Q: The target is a helix-turn-helix transcriptional regulator from Acetobacteraceae: MSLATRLRTLREHATLGQAEVAAALDVSIPTVSEWESGKKKPSRHRIPALARLFGVSTDYLLSGQELRLPDRDENGEEESLVALYRAADREVKIAVMTLLRAASDKN

The starting nanobody, numbered sequentially, is: QVQLVESGGGLVQAGGSLRLSCAASGILFGMNIIAWYRQDPGKQRALVARILSNDTTFYDDSVKGRFTISRDNAKNTVHLQMNSLKPEDTAVYYCNANRPRYMLQYWGQGTQVTVSS

Co-folded model of the target and the binder:
């Protein structure tokens, strides 16, 4: 997944329009559009601001390297699963792991 | 366990003010995009106000100049200051936290706001 695709995905998941991102970063709407199409890259000084805007690390934004297994955060589905698992009591945790182990025989 | 708990709703006369609060446990609001939504009977939830992780704010046009969203990261709370209330502001108001990277959304239980004429 490219930087451009990550930016578009983050914006869409945040339910923001390009105009709202442009306003938050004090840039033009065409500038945001060109970032998301890959026509231009955000300048280095804007990377921290974009990361803060979407609540991600600069490493994730630039490289996607934290996608696999961040310390406490996963991808979108995995983070949701981890959050639910952590909140569950011990018996529920065991049941979830039993189901997942049983399901892992596909593929 | 993640919980969002709204408070501060109630009955108020037109022209009055209310301050809604949303307290979070299990997540840090500073890492999330936080919003207040309203729901009218039989309708979808509609955005009222949003505060981004960098504190940029957005408002529905119907509430601009009357409502102010704010965040207190030290207390892990978000507020909606509702001034110059009108009967059409009557709705259930929901706190929402959004982690766009992970497609995670969290919702509170809602708090009723009723504005009498």
């Amino acid at each position: 997944m490219s930087l451009a695709t990550r930016l578009r995905t983050l914006r869409e998941h945040a339910t923001l329009g390009q105009a709202e991102v442009a306003a938050a970063l004090d840039v033009s709407i065409p500038t945001v559009s060109e970032w998301e199409s890959g026509k231009k890259k955000p300048s280095r000084h804007r990377i921290p601001a974009l990361a803060r805007l979407f609540g991600v690390s600069t490493d994730y934004l630039l490289s996607g390297q934290e996608l696999r297994l961040p310390d406490r955060d996963e991808n979108g589905e995995e983070e949701s699963l981890v959050a639910l698992y952590r909140a569950a009591d011990r018996e529920v945790k065991i049941a979830v792991m039993t189901l997942l182990r049983a399901a892992s025989d596909k593929n | 366990q993640v919980q969002l708990v709204e408070s501060g709703g109630g009955l108020v006369q037109a022209g009055g003010s209310l301050r809604l609060s949303c307290a979070a446990s299990g997540i840090l609001f500073g890492m999330n995009i936080i919003a207040w939504y309203r729901q009218d009977p039989g309708k979808q939830r509609a955005l009222v106000a949003r505060i981004l992780s960098n504190d940029t704010t957005f408002y529905d046009d119907s509430v601009k100049g009357r409502f102010t969203i704010s965040r207190d990261n030290a207390k892990n709370t978000v507020h909606l200051q509702m001034n110059s209330l009108k009967p059409e502001d009557t709705a259930v108001y929901y706190c929402n936290a959004n982690r766009p990277r992970y497609m995670l959304q969290y919702w509170g239980q809602g708090t009723q706001v009723t504005v009498s004429s």

A: Every structure and binding outcome here is predicted, not measured.

Q: With isoleucine in place of Asn98 in the binder's CDR3, is the candidate predicted to bind more strongly?

A: No, it appears comparable, so the parent sequence stays. The pose shifts, and a hydrogen bond to the backbone of target His13 gives way to packing on Ala14, perhaps an even trade.

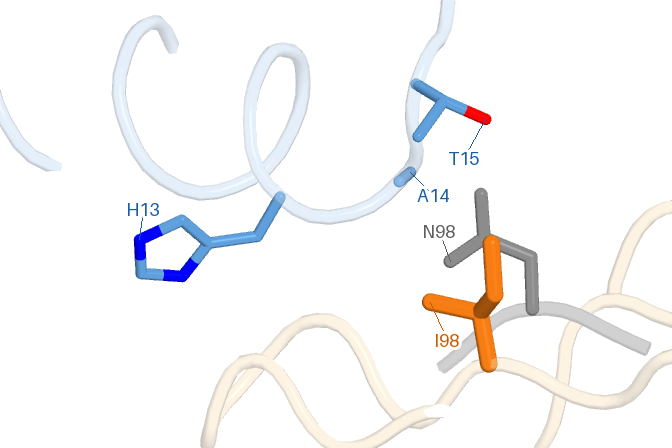
Isoleucine in place of Asn98 near target His13, Ala14 and Thr15, with the old side chain gray, the new orange and the target blue. In every panel, a dashed line is a polar contact in that particular model; only those that persist from model to model count as bonds in the text.

Q: Does isoleucine in place of Asn98, with valines in place of Arg99 and Pro100, tend to improve or spoil predicted binding?

A: It seems to do neither, and is not kept. In a shifted pose, Val100 retains proline's contacts with target Leu10, His13 and Ala14 and adds Phe54, but Ile98 only grazes the target. Val99 loses what little contact arginine had.

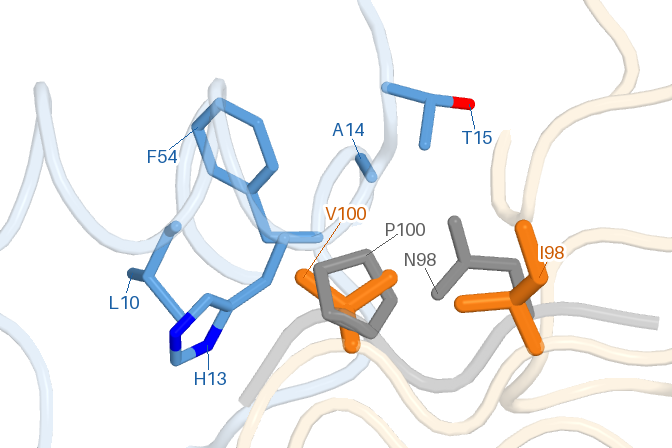
Valine in place of Pro100 and isoleucine in place of Asn98, near target Leu10, His13, Ala14 and Phe54.

Q: What is the expected outcome of proline in place of Leu52, histidine in place of Pro100 and phenylalanine in place of Leu104?

A: Binding is likely much impaired relative to the parent sequence, and no reliable pose emerges. Leu104 has no lasting contact to lose, but CDR2's Leu52 and CDR3's Pro100 cover hydrophobic target residues that their replacements may fit poorly.

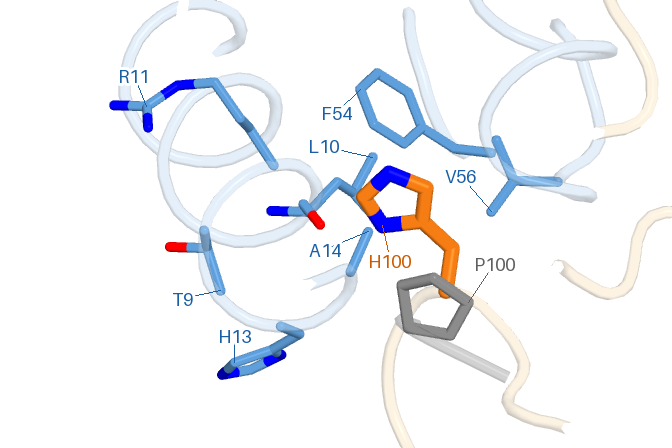
Histidine in place of Pro100, overlaid on the parent's pose near target Leu10, His13, Ala14 and Phe54.

Q: What effect is expected from glycine in place of Met103 in CDR3?

A: It is expected to enhance binding, and this becomes the parent sequence. Methionine packs on target His13, whereas glycine hydrogen-bonds to it through the backbone. Shedding the side chain may let the loop settle differently: Asn98 gains packing on target Ala14, while Pro100 loses its packing on His13.

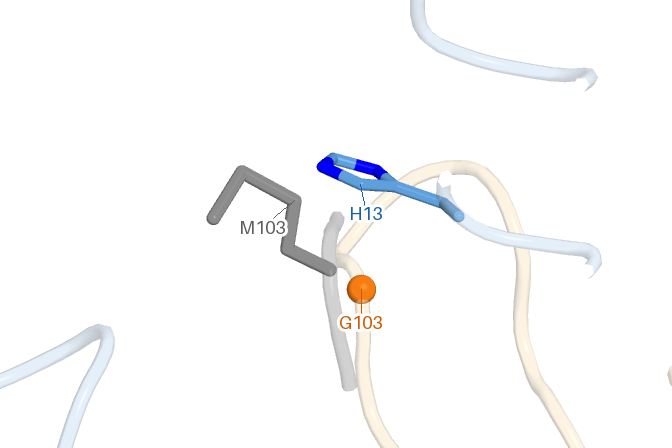
Glycine in place of Met103 beside target His13.

Q: Is lysine in place of Arg50 in CDR2 predicted to bind more strongly?

A: No, it appears comparable, and arginine stays. In a shifted pose, lysine still hydrogen-bonds to target Thr15 and packs on Leu16, but lacks the salt bridge to Glu20. That bridge seems dispensable, at least while the positive charge remains.

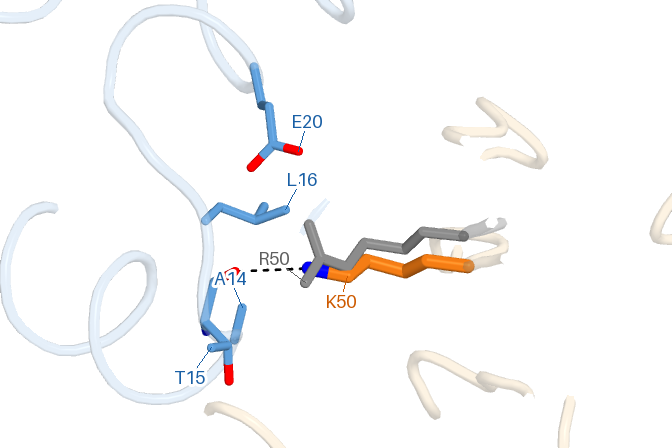
Lysine in place of Arg50 near target Thr15, Leu16 and Glu20.

Q: Does arginine in place of Asn32 in CDR1 improve or spoil predicted binding?

A: It tends to improve it, and is carried forward. Asparagine has no lasting contact, while the longer, positive arginine forms a salt bridge with target Glu79. The pose shifts, bringing binder Leu28 onto target Val82 and Ala83, though binder Asn54 leaves Arg52 and Leu53. The new charge pair plausibly anchors CDR1.

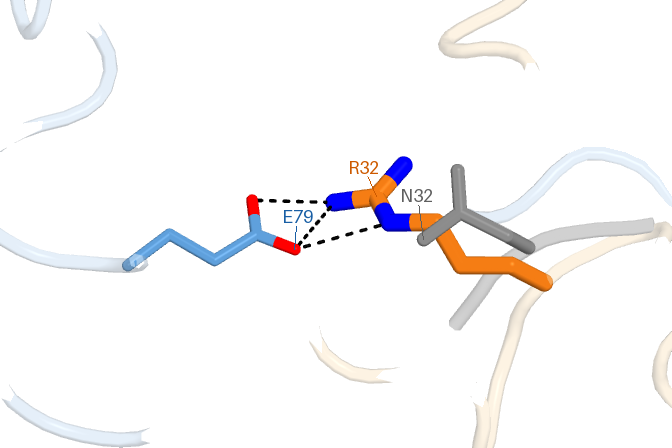
Arginine in place of Asn32 near target Glu79, with the old binder overlaid on the new pose.

Q: What is the expected outcome of proline in place of Arg99 in CDR3?

A: Binding is likely much impaired, so the parent sequence stands. Arg99 by now also forms a salt bridge with target Glu79. Proline loses it, and binder Leu28 leaves Glu79, Val82 and Ala83. Valine was tolerated before this bridge existed, so its loss may matter, as may proline's rigid backbone.

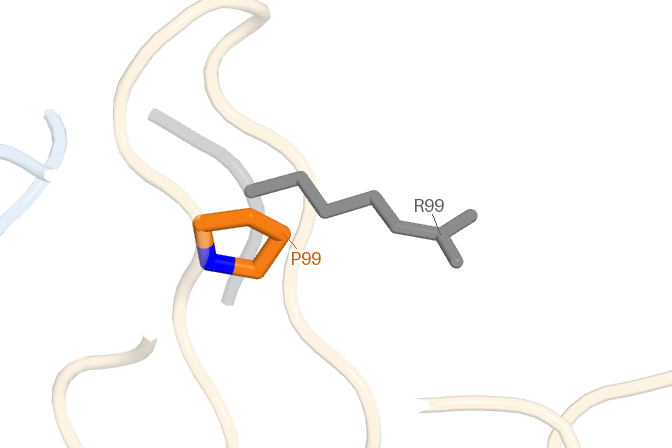
Proline in place of Arg99, with the old binder overlaid on the new pose and no target residue near enough to draw.

Q: What effect is expected from glutamate in place of Arg50?

A: It is expected to diminish binding sharply, and is dropped. Arginine engages target Thr15, Leu16 and Glu20, while glutamate gives no dependable pose. Since lysine is tolerated, repulsion from Glu20 is a likely cause.

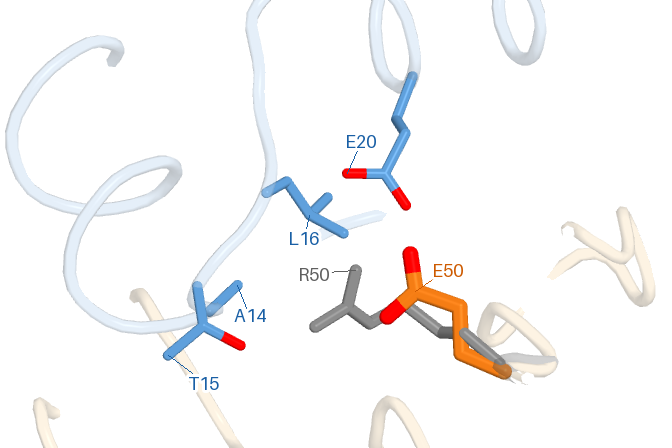
Glutamate in place of Arg50, overlaid on the parent's pose near target Thr15, Leu16 and Glu20.

Q: Are tryptophan in place of Gly26, phenylalanine in place of Leu52 and asparagine in place of Gly103 predicted to strengthen binding?

A: No, the candidate appears to bind far more weakly and is set aside. Phe52 keeps leucine's packing on target Leu16 and Leu53 and adds Ala24. However, the glycines' backbone hydrogen bonds to target Ser80 and His13 disappear as the pose shifts. Those sites may lack room for side chains, though no single change can be blamed.

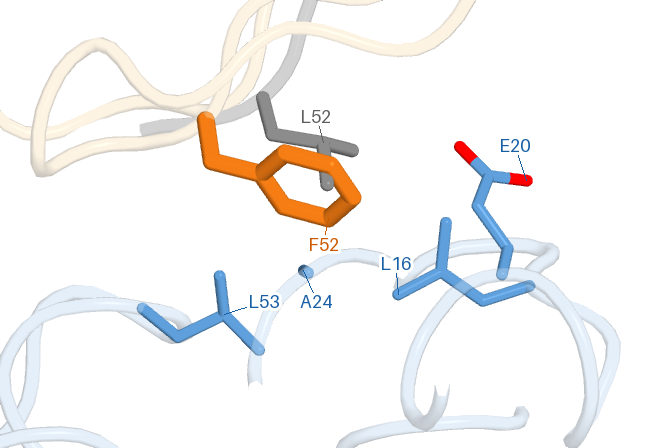
Phenylalanine in place of Leu52 near target Leu16, Ala24 and Leu53.

Q: Do leucine in place of Arg32, threonine in place of Ile33 and alanine in place of Arg99 improve or spoil predicted binding?

A: They tend to spoil it badly, and are not kept. Neither Leu32 nor Ala99 can form a salt bridge with target Glu79, and Thr33 gives up packing on Leu16 to merely brush Ala14. Leaving Glu79 without its positive partners is a plausible cause.

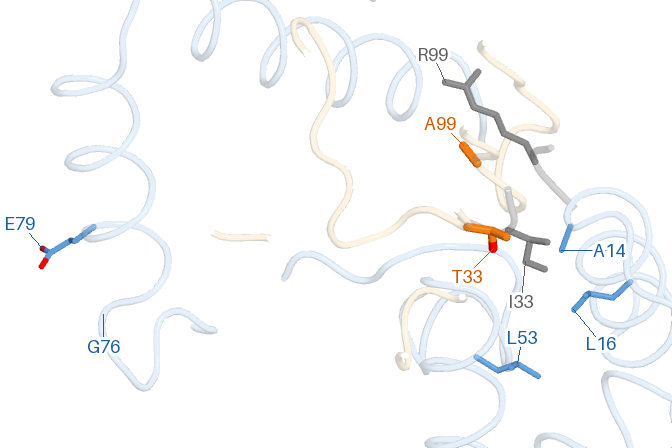
Threonine in place of Ile33 and alanine in place of Arg99, near target Ala14, Leu16 and Glu79.

Q: What is the expected outcome of leucine in place of Ile27 in CDR1?

A: Binding is likely impaired, so isoleucine stays. Either side chain only skims the target around Glu79, which explains little. Elsewhere, binder Ile33 loses its packing on target Leu16 and binder Asn98 its hydrogen bond to Ala14, so the effect may be indirect.

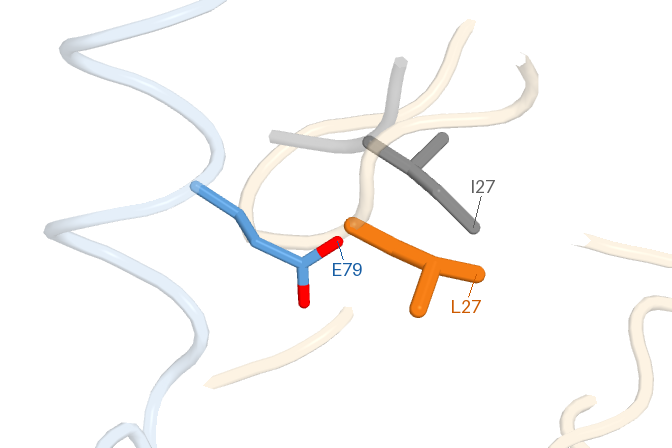
Leucine in place of Ile27 near target Glu79.

Q: What effect is expected from threonine in place of Ile33, isoleucine in place of Asn98 and valine in place of Pro100?

A: They are expected to enhance binding, and all enter the parent sequence. Thr33 leaves target Leu16, and Ile98 packs on Ala14 without asparagine's hydrogen bond. Val100 keeps the backbone bond to target His13 and adds Phe54 to the packing on Leu10 and Ala14. In CDR2, Ser53 gains a hydrogen bond to the backbone of target Gly55, and Asn54 returns to Arg52 and Leu53.

A better hydrophobic fit may contribute, but no change earns the credit alone. Each has appeared in a candidate that brought no gain, so context seems to matter.

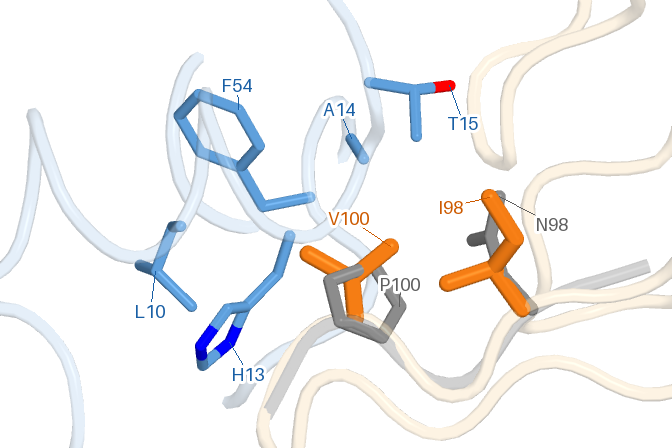
Valine in place of Pro100 and isoleucine in place of Asn98, near target Leu10, His13, Ala14 and Phe54.

Q: Are methionine in place of Arg99, lysine in place of Arg101 and isoleucine in place of Gly103 predicted to strengthen binding?

A: No, binding appears far weaker, with no credible pose, and the parent sequence stays. Its CDR3 pairs Arg99 with target Glu79, rests Arg101 on Tyr60 and Glu66, and bonds Gly103 to His13. Lost charge at 99 or added bulk at 103 could be responsible, but the changes cannot be separated.

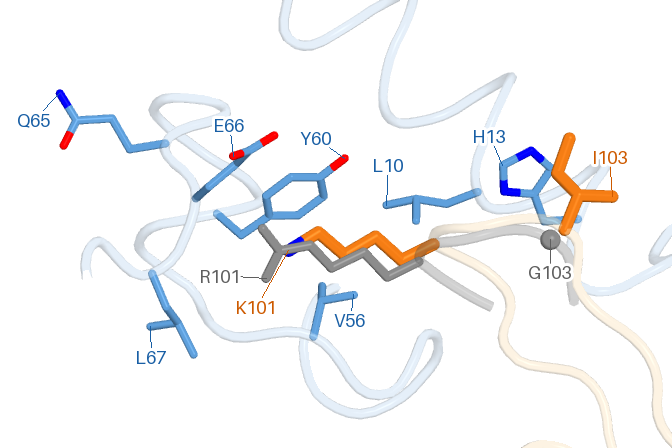
Lysine in place of Arg101 and isoleucine in place of Gly103, overlaid on the parent's pose near target His13, Tyr60 and Glu66.

Q: Do leucine in place of Gly26, histidine in place of Leu28 and phenylalanine in place of Leu52 improve or spoil predicted binding?

A: They tend to spoil it greatly, and are dropped. Leu26 loses the backbone bond to target Ser80, and the more polar His28 moves from Glu79, Val82 and Ala83 to Asp71 and Glu74. Phe52 keeps leucine's partners, so the displaced CDR1 seems the likelier cause.

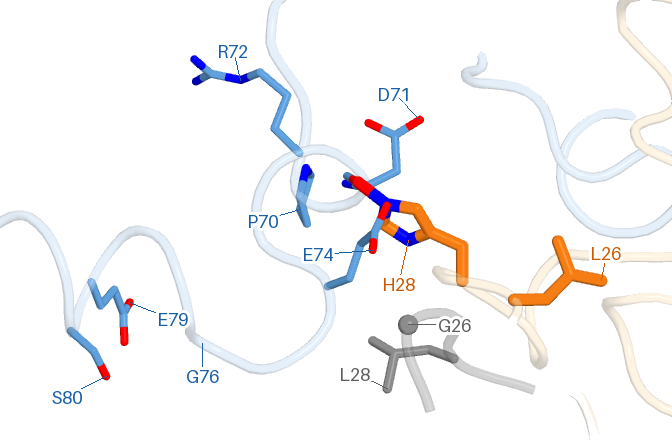
Histidine in place of Leu28 and leucine in place of Gly26, near target Asp71, Glu74, Glu79 and Ser80.

Q: What is the expected outcome of valine in place of Arg32, tyrosine in place of Phe58 and tryptophan in place of Arg101?

A: Binding is likely much impaired, and none is kept. No trustworthy pose shows what goes wrong. Valine cannot replace the salt bridge to target Glu79, and the other changes may disturb Phe58's packing on target Glu20 or Arg101's on Tyr60 and Glu66.

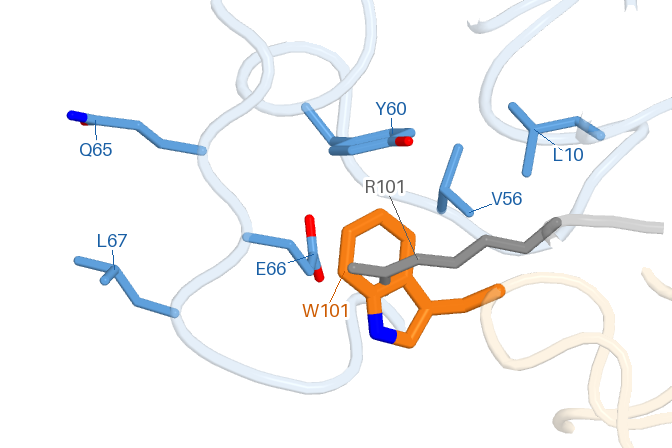
Tryptophan in place of Arg101 near target Val56, Tyr60 and Glu66.

Q: What effect is expected from proline in place of Arg101?

A: It is expected to diminish binding sharply, so arginine stays. Proline packs on target Val56 instead of Tyr60 and Glu66. It probably lacks the reach for them, and may also constrain the loop.

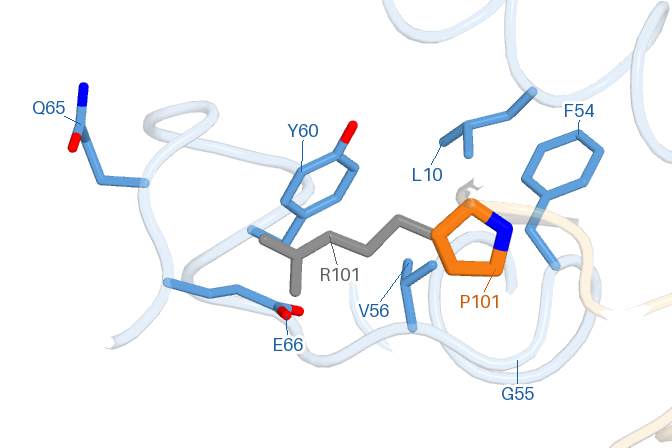
Proline in place of Arg101 near target Val56, Tyr60 and Glu66.

Q: Which candidate is best overall?

A: The one carrying Arg32, Thr33, Ile98, Val100 and Gly103. It is predicted to bind far better than the start, with moderate confidence in its interface: QVQLVESGGGLVQAGGSLRLSCAASGILFGMRTIAWYRQDPGKQRALVARILSNDTTFYDDSVKGRFTISRDNAKNTVHLQMNSLKPEDTAVYYCNAIRVRYGLQYWGQGTQVTVSS

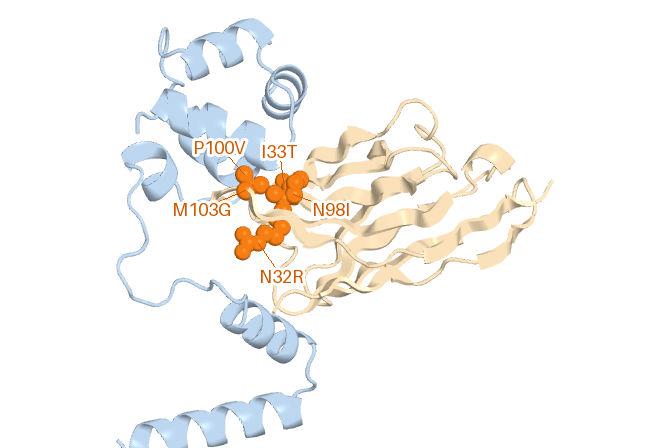
The final complex, with the target pale blue, the binder pale orange and side chains that differ from the start as orange spheres.

Q: What does this target want from a binder?

A: The predictions favor arginines at binder positions 32 and 99 facing target Glu79, a positive residue at 50 near Thr15 and Glu20, and arginine at 101 against Tyr60 and Glu66. They favor glycine at 103, whose backbone bonds to target His13, and probably at 26, beside Ser80.

Aliphatic side chains supply much of the modelled packing: Leu28 on target Val82 and Ala83, Leu52 on Leu16 and Leu53, and Ile98 and Val100 on the patch formed by Leu10, Ala14 and Phe54. That pair is favored as a set with Thr33.

The predictions disfavor a negative charge at 50, proline at 99 or 101, and leucine at 27. Less certainly, since these changes come only in combinations, they disfavor removing the charge at 32 or replacing the glycines at 26 and 103 with larger residues.